The target is an HMA domain-containing protein from carrot (Daucus carota subsp. sativus), and the sequence shown may be only one domain of it.

Target: MLALYFNFVFTVLISSDSAQKIELKVNMKCQKCRTEVLKAVTKVPGVDHVSANVENEVVTIIGDVDPVLVTSKVRKAGKRAEIIGVGPARREN

Starting nanobody, numbered sequentially along the chain: QVQLVESGGGLVQAGGSLRLSCAASGSISNIFDTGWYRQAPGKQRELVATIFSDGSIDYADSVKGRFTISRDNAKNTVYLQMNSLKPEDTAVYYCRHGDLRGGFLPFYWGQGTQVTVSS

The two are predicted to dock like this:
Amino acid sequence: MLALYFNFVFTVLISSDSAQKIELKVNMKCQKCRTEVLKAVTKVPGVDHVSANVENEVVTIIGDVDPVLVTSKVRKAGKRAEIIGVGPARREN
Amino acid sequence: QVQLVESGGGLVQAGGSLRLSCAASGSISNIFDTGWYRQAPGKQRELVATIFSDGSIDYADSVKGRFTISRDNAKNTVYLQMNSLKPEDTAVYYCRHGDLRGGFLPFYWGQGTQVTVSS
């Protein structure tokens, strides 16, 4: 007597080759607050560089980075964060 | 332009120790952090430990209590003391340096050093 069992497992492959530009609005009105945000962002895989502007409260992340993951890391650091832009990255020479 | 030179990797038996060094040179402006990442075959590069310019340190949970990161500011060198090594620590270890330039934070990487832990 032969019994055949199989499970079908879906693996979603997300391309990791394309660099993204992610813009977050983050409550960071002081240099200490900016430093806390930068520390959180630097832990995320794939970040090539970051810029943070305290005047307009925008963080720009360049790299092969999951926008949801990086937003989550900033929120875990105790900051309000929202994605205001995601698009293809353009590297500065 | 920042250049990083890693050293100190090698083959070691489980339970052994290694000390990695990362010497930074070039146009160093305002150090944000210097740290170590590792990548095993088929895995994503992951944080191991980093030390920030203010002296605060982050460790991955998997290395806490076994690895110690330290910095010699006079030599622009960061060390990773790795004790109680396990086969799962086997990876290429990369140094990463963040150099804050105004509001801009680029990252620089070394070429990597292999650490192999045999059982």
């Amino acid at each position: 007597m032969l019994a055949l069992y199989f499970n079908f497992v879906f693996t979603v492959l997300i391309s990791s080759d394309s660099a993204q530009k992610i813009e977050l609005k983050v409550n960071m009105k002081c240099q200490k607050c900016r430093t806390e945000v930068l520390k959180a962002v630097t832990k995320v895989p794939g970040v090539d560089h970051v810029s943070a502007n305290v005047e307009n409260e925008v963080v720009t992340i360049i790299g092969d980075v999951d926008p949801v993951l990086v937003t989550s890391k900033v929120r875990k650091a105790g900051k309000r964060a929202e994605i205001i832009g995601v698009g293809p990255a353009r590297r500065e020479n | 332009q920042v250049q990083l030179v890693e050293s100190g990797g090698g083959l070691v038996q489980a339970g052994g120790s290694l000390r990695l060094s990362c010497a930074a040179s070039g146009s160093i402006s305002n150090i944000f952090d210097t740290g170590w990442y590792r990548q095993a075959p088929g895995k994503q590069r992951e944080l191991v430990a980093t030390i920030f310019s203010d002296g605060s340190i982050d460790y991955a949970d998997s290395v806490k209590g076994r690895f110690t990161i330290s910095r010699d500011n006079a030599k622009n060198t960061v060390y990773l003391q790795m004790n109680s090594l396990k086969p799962e620590d086997t990876a290429v270890y990369y140094c990463r340096h963040g150099d804050l330039r105004g509001g801009f934070l680029p990252f620089y990487w070394g070429q990597g050093t292999q650490v192999t832990v045999s059982s």

The structures and binding outcomes described here were all computed by a structure prediction model; none was measured.

Trial 1 takes the starting nanobody as the parent and makes R96Y + G102K, both in CDR3. In the parent, the binder's Arg96 uses its side chain to hydrogen-bond the backbone of the target's Thr42, while the binder's Gly102 only grazes the target's Arg34. R96Y + G102K, predicted effect: strongly unfavorable for binding. The model no longer settles on a placement for the binder, so there are no new contacts to read. One possible reason is charge: Lys102 would bring a positive side chain close to the target's positive Arg34. The two mutations came together, so neither can be blamed alone. The parent is unchanged.

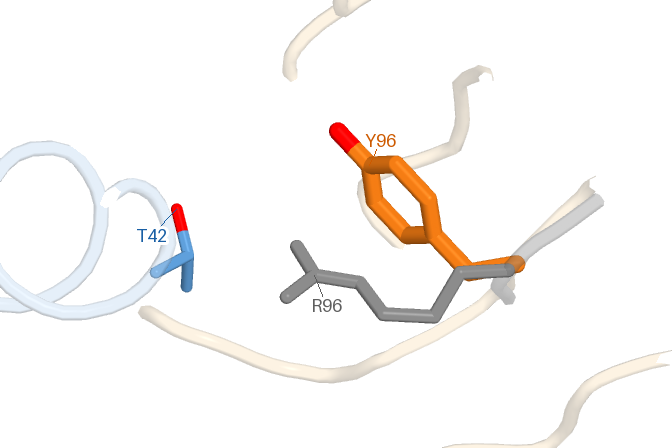
Close-up of R96Y near the target's Thr42, with the variant laid onto the earlier design's pose; the old side chain is gray, the new one orange and the target's residue blue. Only one of the repeated predictions is pictured each time, with dashes for its possible hydrogen bonds; only those that persist from model to model count as bonds in the text.

Trial 2 returns to the same parent with R96H + F104Y. Arg96 again starts from its hydrogen bond to the backbone of the target's Thr42. The binder's Phe104, also in CDR3, packs against the target's His49. The R96H + F104Y variant is predicted to lose a great deal of affinity for the target. Once more the binder has no reliable position on the target. Histidine is shorter than arginine and may not reach the Thr42 backbone, though the change at 104 could matter as much. The parent stays as it was.

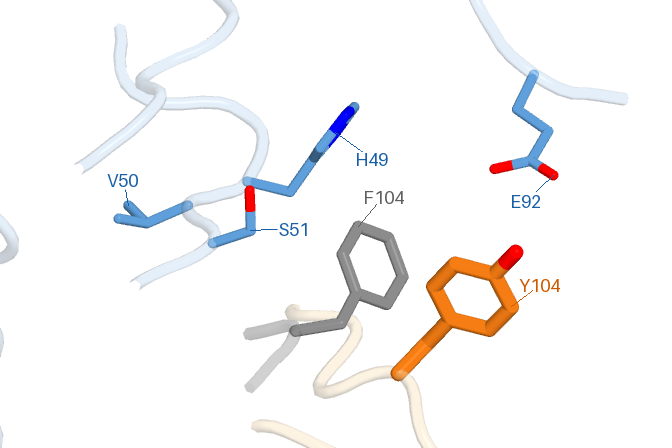
Close-up of F104Y with the target's His49, Val50, Ser51 and Glu92, the variant laid onto the earlier design's pose.

Trial 3 makes F52V + F104W in the parent. The binder's Phe52, in CDR2, lies against the target's Lys39, and Phe104 packs on the target's His49. F52V + F104W, applied to this binder, is predicted to yield a much looser binder of the target. The predicted complex loses its definition, and no contact at either position can be trusted. Valine is smaller than phenylalanine and has no ring, so it would probably cover less of Lys39; whether the larger tryptophan at 104 also does harm cannot be separated out. The parent carries on unaltered.

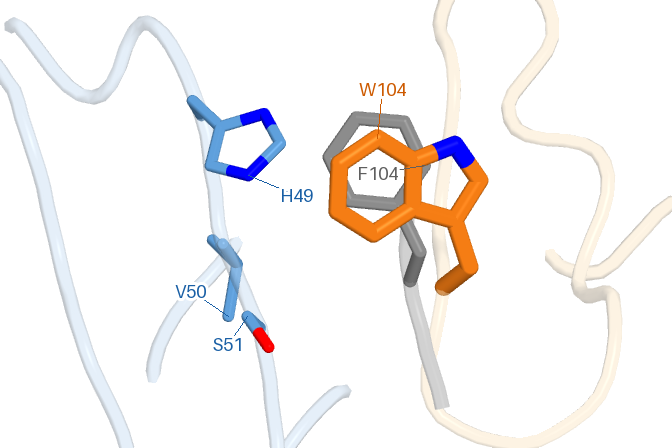
Close-up of F104W with the target's His49, Val50 and Ser51.

Trial 4 makes R96Y + G103E in the parent. Arg96 holds the backbone of the target's Thr42, as before. The binder's Gly103 has no side chain to offer, but its backbone hydrogen-bonds the backbone of the target's Ala52. The prediction for R96Y + G103E lists its effect on binding as strongly unfavorable. No dependable binding position emerges. Tyrosine lacks arginine's positive charge and long, flexible reach, which may be what position 96 needs, but Glu103 also puts a sizeable side chain where there was none. The pair leaves the question open, and the parent is kept.

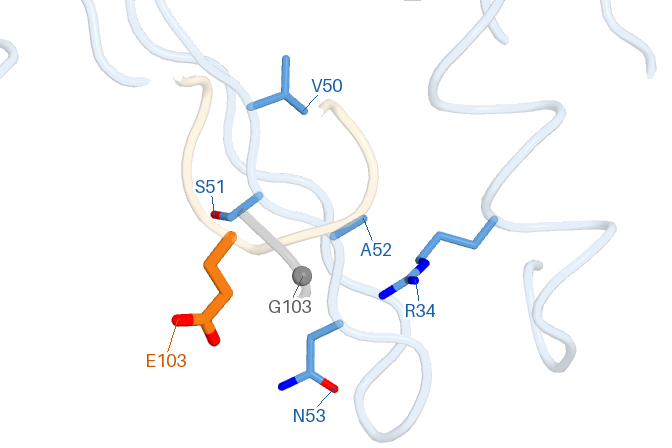
Close-up of G103E with the target's Arg34, Val50, Ser51, Ala52 and Asn53, the variant laid onto the earlier design's pose.

Trial 5 makes F52L + L105F in the parent. Phe52 covers the target's Lys39. The binder's Leu105, in CDR3, does two jobs: its side chain packs on the target's Leu38 and Val50, and its backbone pairs with the backbone of Val50. The F52L + L105F variant is likely, by prediction, to bind the target far less avidly than the parent. The model cannot place this binder with any certainty. The mutations shift bulk in opposite directions, smaller at 52 and larger at 105, and either could upset the fit. The parent remains in place.

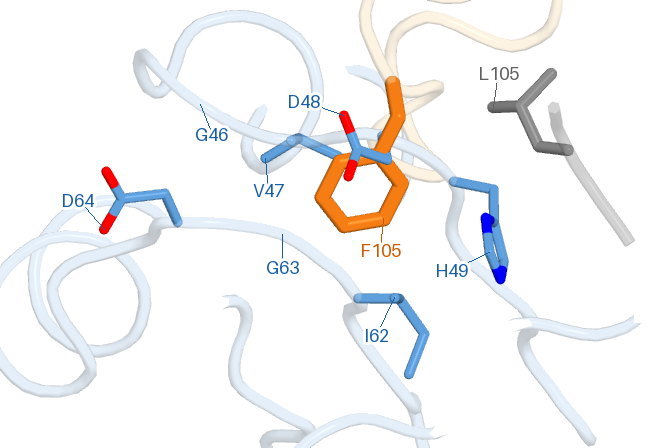
Close-up of L105F with the target's Gly46, Val47, Asp48, His49, Ile62, Gly63 and Asp64, the variant laid onto the earlier design's pose.

Trial 6 makes F32I + F104Y in the parent. The binder's Phe32, in CDR1, packs on the target's Leu38 and Lys39, and Phe104 sits on the target's His49. F32I + F104Y, predicted effect: strongly unfavorable for binding. The binder's position becomes uncertain, so the contacts cannot say which change matters more. Isoleucine is still greasy but lacks the flat ring, which may leave Leu38 and Lys39 less well covered. Neither mutation is carried forward.

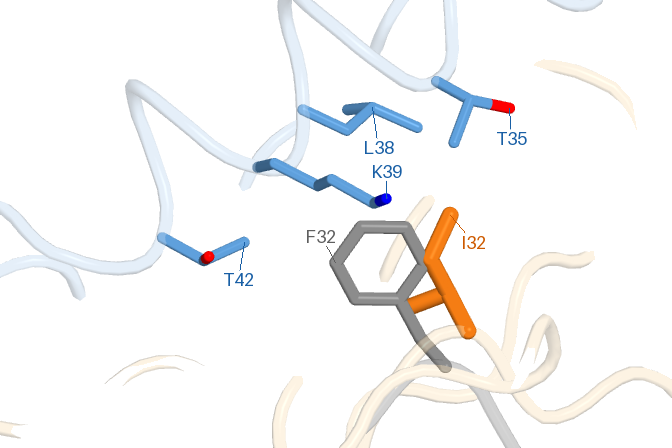
Close-up of F32I with the target's Thr35, Leu38, Lys39 and Thr42.

Trial 7 makes D58L + F107L in the parent. The binder's Asp58, in CDR2, forms a salt bridge with the target's Lys43. The binder's Phe107, in CDR3, packs on the target's Thr42, Val47, Asp48 and His49, and its backbone pairs with the backbone of Asp48. The D58L + F107L variant is predicted to lose affinity for the target by a wide margin. Its pose cannot be relied on. Leucine has no charge and so cannot form a salt bridge with Lys43. At 107 it is also smaller than phenylalanine, and the two losses cannot be told apart. The parent is retained.

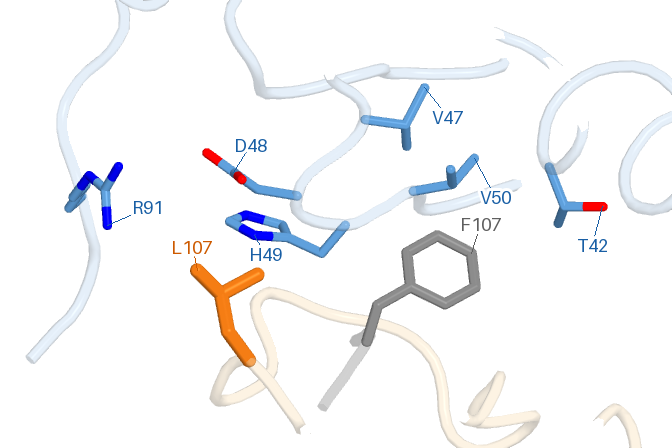
Close-up of F107L with the target's Thr42, Val47, Asp48, His49, Val50 and Arg91, the variant laid onto the earlier design's pose.

Trial 8 makes F32L + G103S in the parent. Phe32 packs on the target's Leu38 and Lys39, and the backbone of Gly103 pairs with that of the target's Ala52. F32L + G103S, applied to this binder, is predicted to yield a far looser binder of the target. This time the pose is readable. Leu32 packs on the target's Leu38 and Thr42 but no longer on Lys39, Ser103 keeps the backbone pairing with Ala52, and Phe107 gives up its packing on His49. The smaller, ringless leucine may cover the target less well, although these modest losses hardly account for so large a drop. The parent stands.

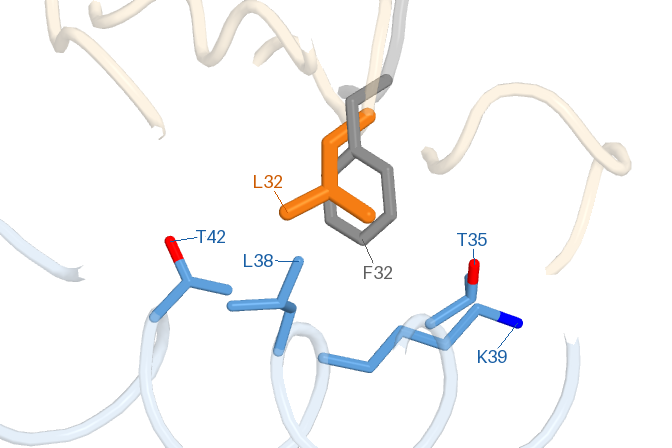
Close-up of F32L with the target's Thr35, Leu38, Lys39 and Thr42, the old binder laid onto the new pose.

Trial 9 makes L100F + P106S in the parent, both in CDR3. The binder's Leu100 comes only lightly against the target's Arg34 and Leu38, and the binder's Pro106 just brushes Asp48 and His49. The prediction for L100F + P106S lists its effect on binding as favorable. Phe100 now packs properly on Arg34 and Leu38, and Ser106 hydrogen-bonds His49. Nearby, Phe104 moves its packing from His49 to Ser51, Leu105 adds Thr42, and Phe107 lets go of His49. A larger greasy side chain at 100 and a polar one at 106 both plausibly help, but the pair does not show how the gain divides. Both mutations are carried forward, and this variant becomes the parent.

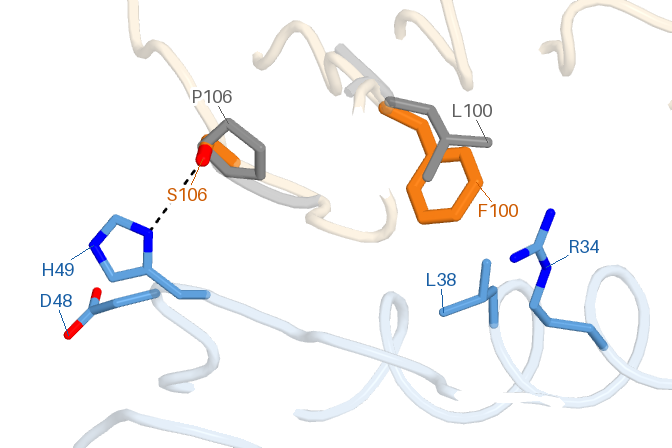
Close-up of L100F and P106S with the target's Arg34, Leu38, Asp48 and His49.

Trial 10 makes G103D + F104I in the new parent. Gly103 still pairs its backbone with that of the target's Ala52, and Phe104 now packs on the target's Ser51. The G103D + F104I variant is likely, by prediction, to bind the target more avidly than the parent. Asp103 lies lightly against Arg34, Val50 and Ser51, without the pairing to Ala52, and Ile104 lightly touches His49, Val50 and Ser51. Phe32 gains packing on Thr42, while Gln44 loses Pro45, Phe100 loses Arg34 and Leu105 loses Thr42. A negative charge near the positive Arg34 may help, but the contacts as a whole do not explain the gain. Both mutations are kept, and the parent changes again.

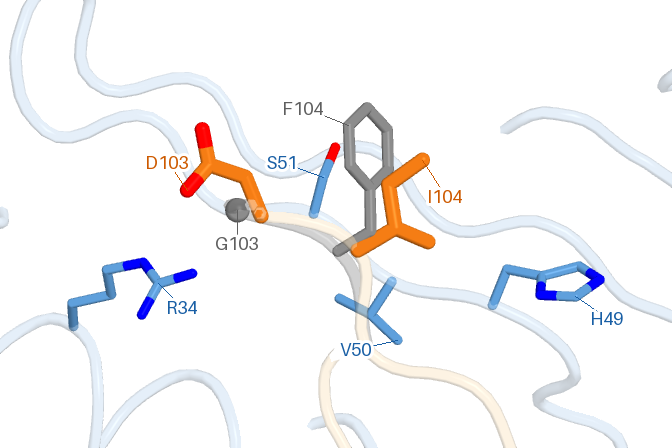
Close-up of G103D and F104I with the target's Arg34, His49, Val50 and Ser51.

Trial 11 makes F32I + F52V in the current parent. Phe32 packs on the target's Leu38, Lys39 and Thr42, and Phe52 packs on Lys39, so both rings share one lysine. F32I + F52V, predicted effect: strongly unfavorable for binding. The model finds no trustworthy placement for the binder. Both replacements are smaller and lack a ring, so the likely cost is poorer cover over Lys39, though the share owed to each is unknown. The parent does not change.

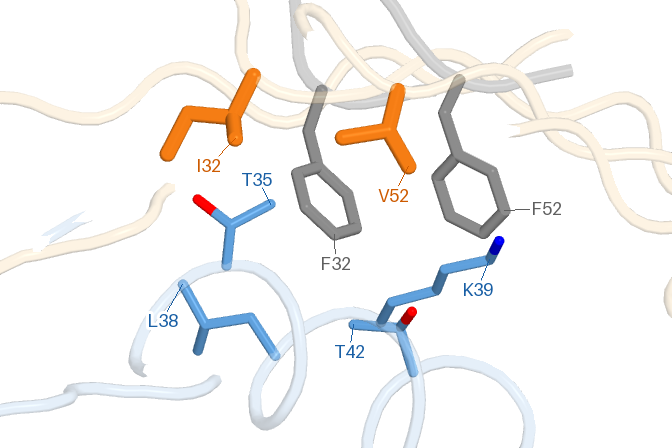
Close-up of F32I and F52V with the target's Thr35, Leu38, Lys39 and Thr42.

Trial 12 makes F100W + L105F in the parent. Phe100 packs on the target's Leu38. Leu105 packs on Val50 and pairs with its backbone. The F100W + L105F variant is predicted to lose much of its affinity for the target. Trp100 makes no lasting contact with the target, whereas Phe105 keeps both the packing and the backbone pairing at Val50. Asp103 gains a salt bridge with Arg34, along with packing and backbone pairing at Ala52, but Ser106 loses its hydrogen bond to His49. Tryptophan may simply be too bulky for the place phenylalanine fills. The parent is kept.

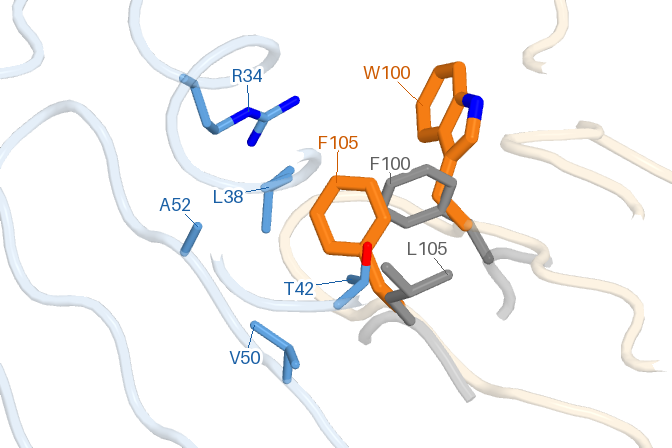
Close-up of L105F and F100W with the target's Arg34, Leu38, Thr42, Val50 and Ala52.

Trial 13 makes a single mutation, F100D, in the parent. Phe100 starts from its packing on the target's Leu38. F100D, applied to this binder, is predicted to yield a looser binder of the target. Asp100 does form a salt bridge with the target's Arg34, the backbone of Gly102 hydrogen-bonds Arg34, and Leu105 packs on Leu38. Even so, the computed balance is negative, perhaps because a small charged side chain cannot replace a greasy ring against Leu38. Phe100 stays in the parent.

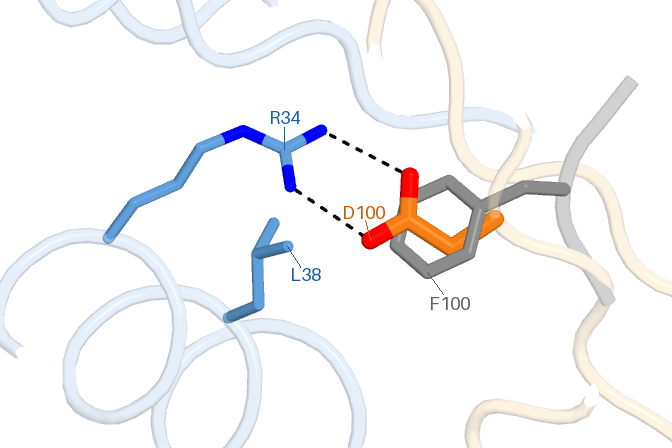
Close-up of F100D with the target's Arg34 and Leu38.

Trial 14 makes D33N in the parent. The binder's Asp33, in CDR1, has no lasting contact with the target. The prediction for D33N lists its effect on binding as favorable. Asn33 only skims the target's Thr42, and the clearer changes are at its neighbors. Arg96 adds side-chain hydrogen bonds to the backbones of Val44 and Pro45, and Phe52 gains packing on Thr42 as Phe32 loses it. Asparagine is close to aspartate in size but uncharged, so removing a negative charge may leave Arg96 freer to engage the target. D33N is carried forward, giving a new parent.

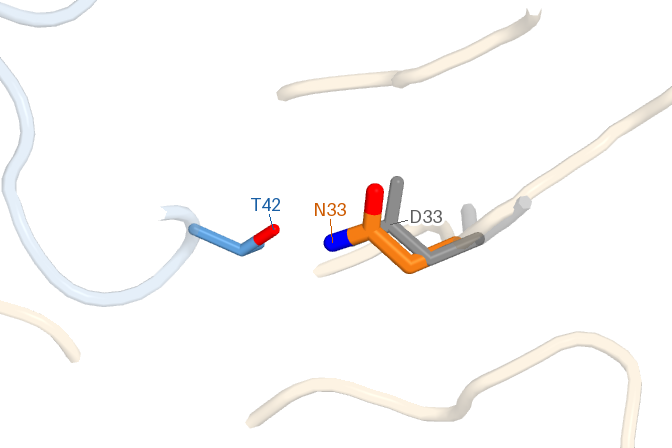
Close-up of D33N with the target's Thr42.

Trial 15 makes F52L + L105D in this parent. Phe52 packs on the target's Lys39 and Thr42. Leu105 packs on Leu38 and Val50 and pairs with the backbone of Val50. The F52L + L105D variant is likely, by prediction, to bind the target far less avidly than the parent. No stable picture of the complex survives. Aspartate would set a charge against the greasy Leu38 and Val50, a poor match, although the loss of the ring at 52 may contribute. The parent is untouched.

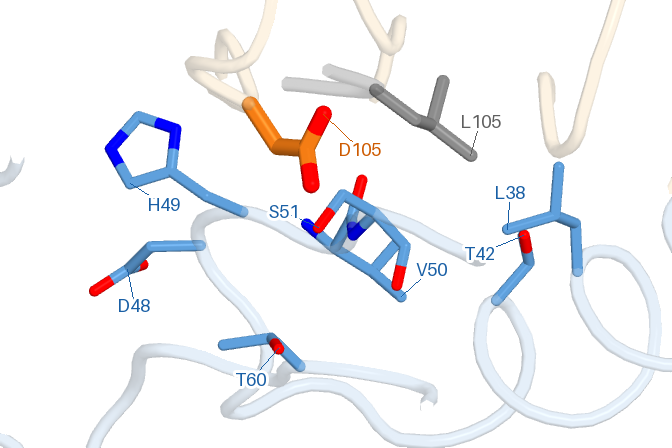
Close-up of L105D with the target's Leu38, Thr42, Asp48, His49, Val50, Ser51 and Thr60, the variant laid onto the earlier design's pose.

Trial 16 makes F32L in the parent, this time with no second mutation. Phe32 packs on the target's Leu38 and Lys39. F32L, predicted effect: unfavorable for binding. Leu32 rests only lightly on Leu38 and Thr42, and the packing on Lys39 is gone. Because the mutation stands alone, the predicted loss belongs to it, and the smaller side chain without a ring is the likely reason. The parent keeps Phe32.

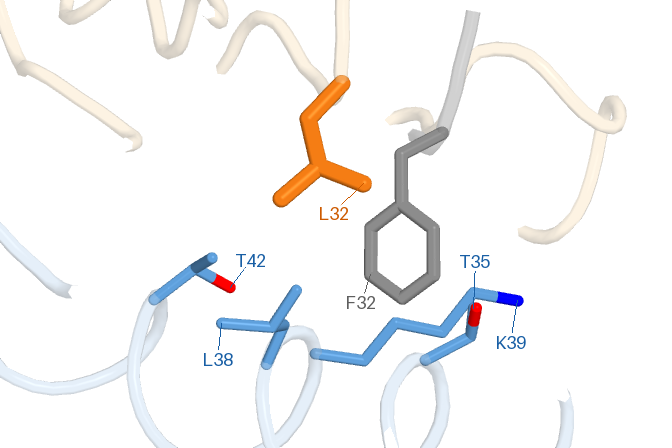
Close-up of F32L with the target's Thr35, Leu38, Lys39 and Thr42.

The best design overall is the one from trial 14, which carries D33N, L100F, G103D, F104I and P106S. It is predicted to bind far better than the starting nanobody.

Final design: QVQLVESGGGLVQAGGSLRLSCAASGSISNIFNTGWYRQAPGKQRELVATIFSDGSIDYADSVKGRFTISRDNAKNTVYLQMNSLKPEDTAVYYCRHGDFRGDILSFYWGQGTQVTVSS

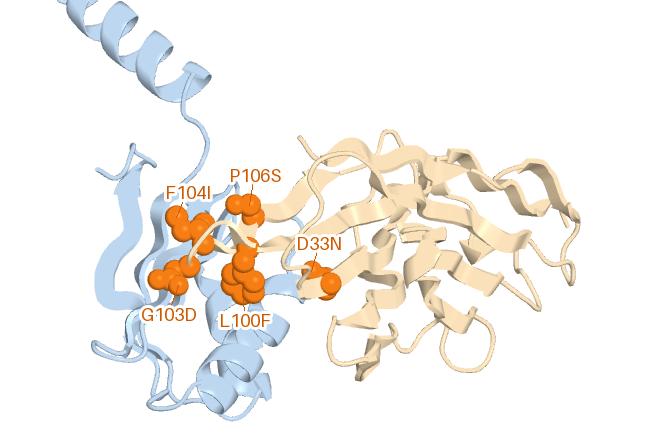
The whole final complex, with the target in pale blue, the binder in pale orange and the side chains that differ from the start as orange spheres.

What this target wants, as far as the predictions go, is a binder that matches three kinds of surface. The first is a pair of lysines, Lys39 and Lys43. The predictions favor aromatic rings at binder positions 32 and 52 over Lys39, with Asp54 and Asp58 supplying negative charge to Lys39 and Lys43. Phe32 has the firmest support, since F32L does harm by itself; the evidence at 52 and 58 comes only from paired mutations.

The second is greasy: Leu38 and Val50. Phenylalanine suits position 100, where aspartate alone is worse and tryptophan fails in a pair. Leucine is the safer choice at 105, though its replacements were never tried singly. Phe107, which covers Thr42, Val47 and Asp48, also looks worth keeping, with the same reservation.

The third is exposed backbone from Thr42 to Val47. Arg96 reaches it with its side chain, and every trial that replaced this arginine failed, always alongside another mutation. D33N, tested alone, helps, so a negative charge at 33 is best avoided. Asp103 with Ile104, and Ser106 with Phe100, are favored as pairs, and their separate contributions remain unknown.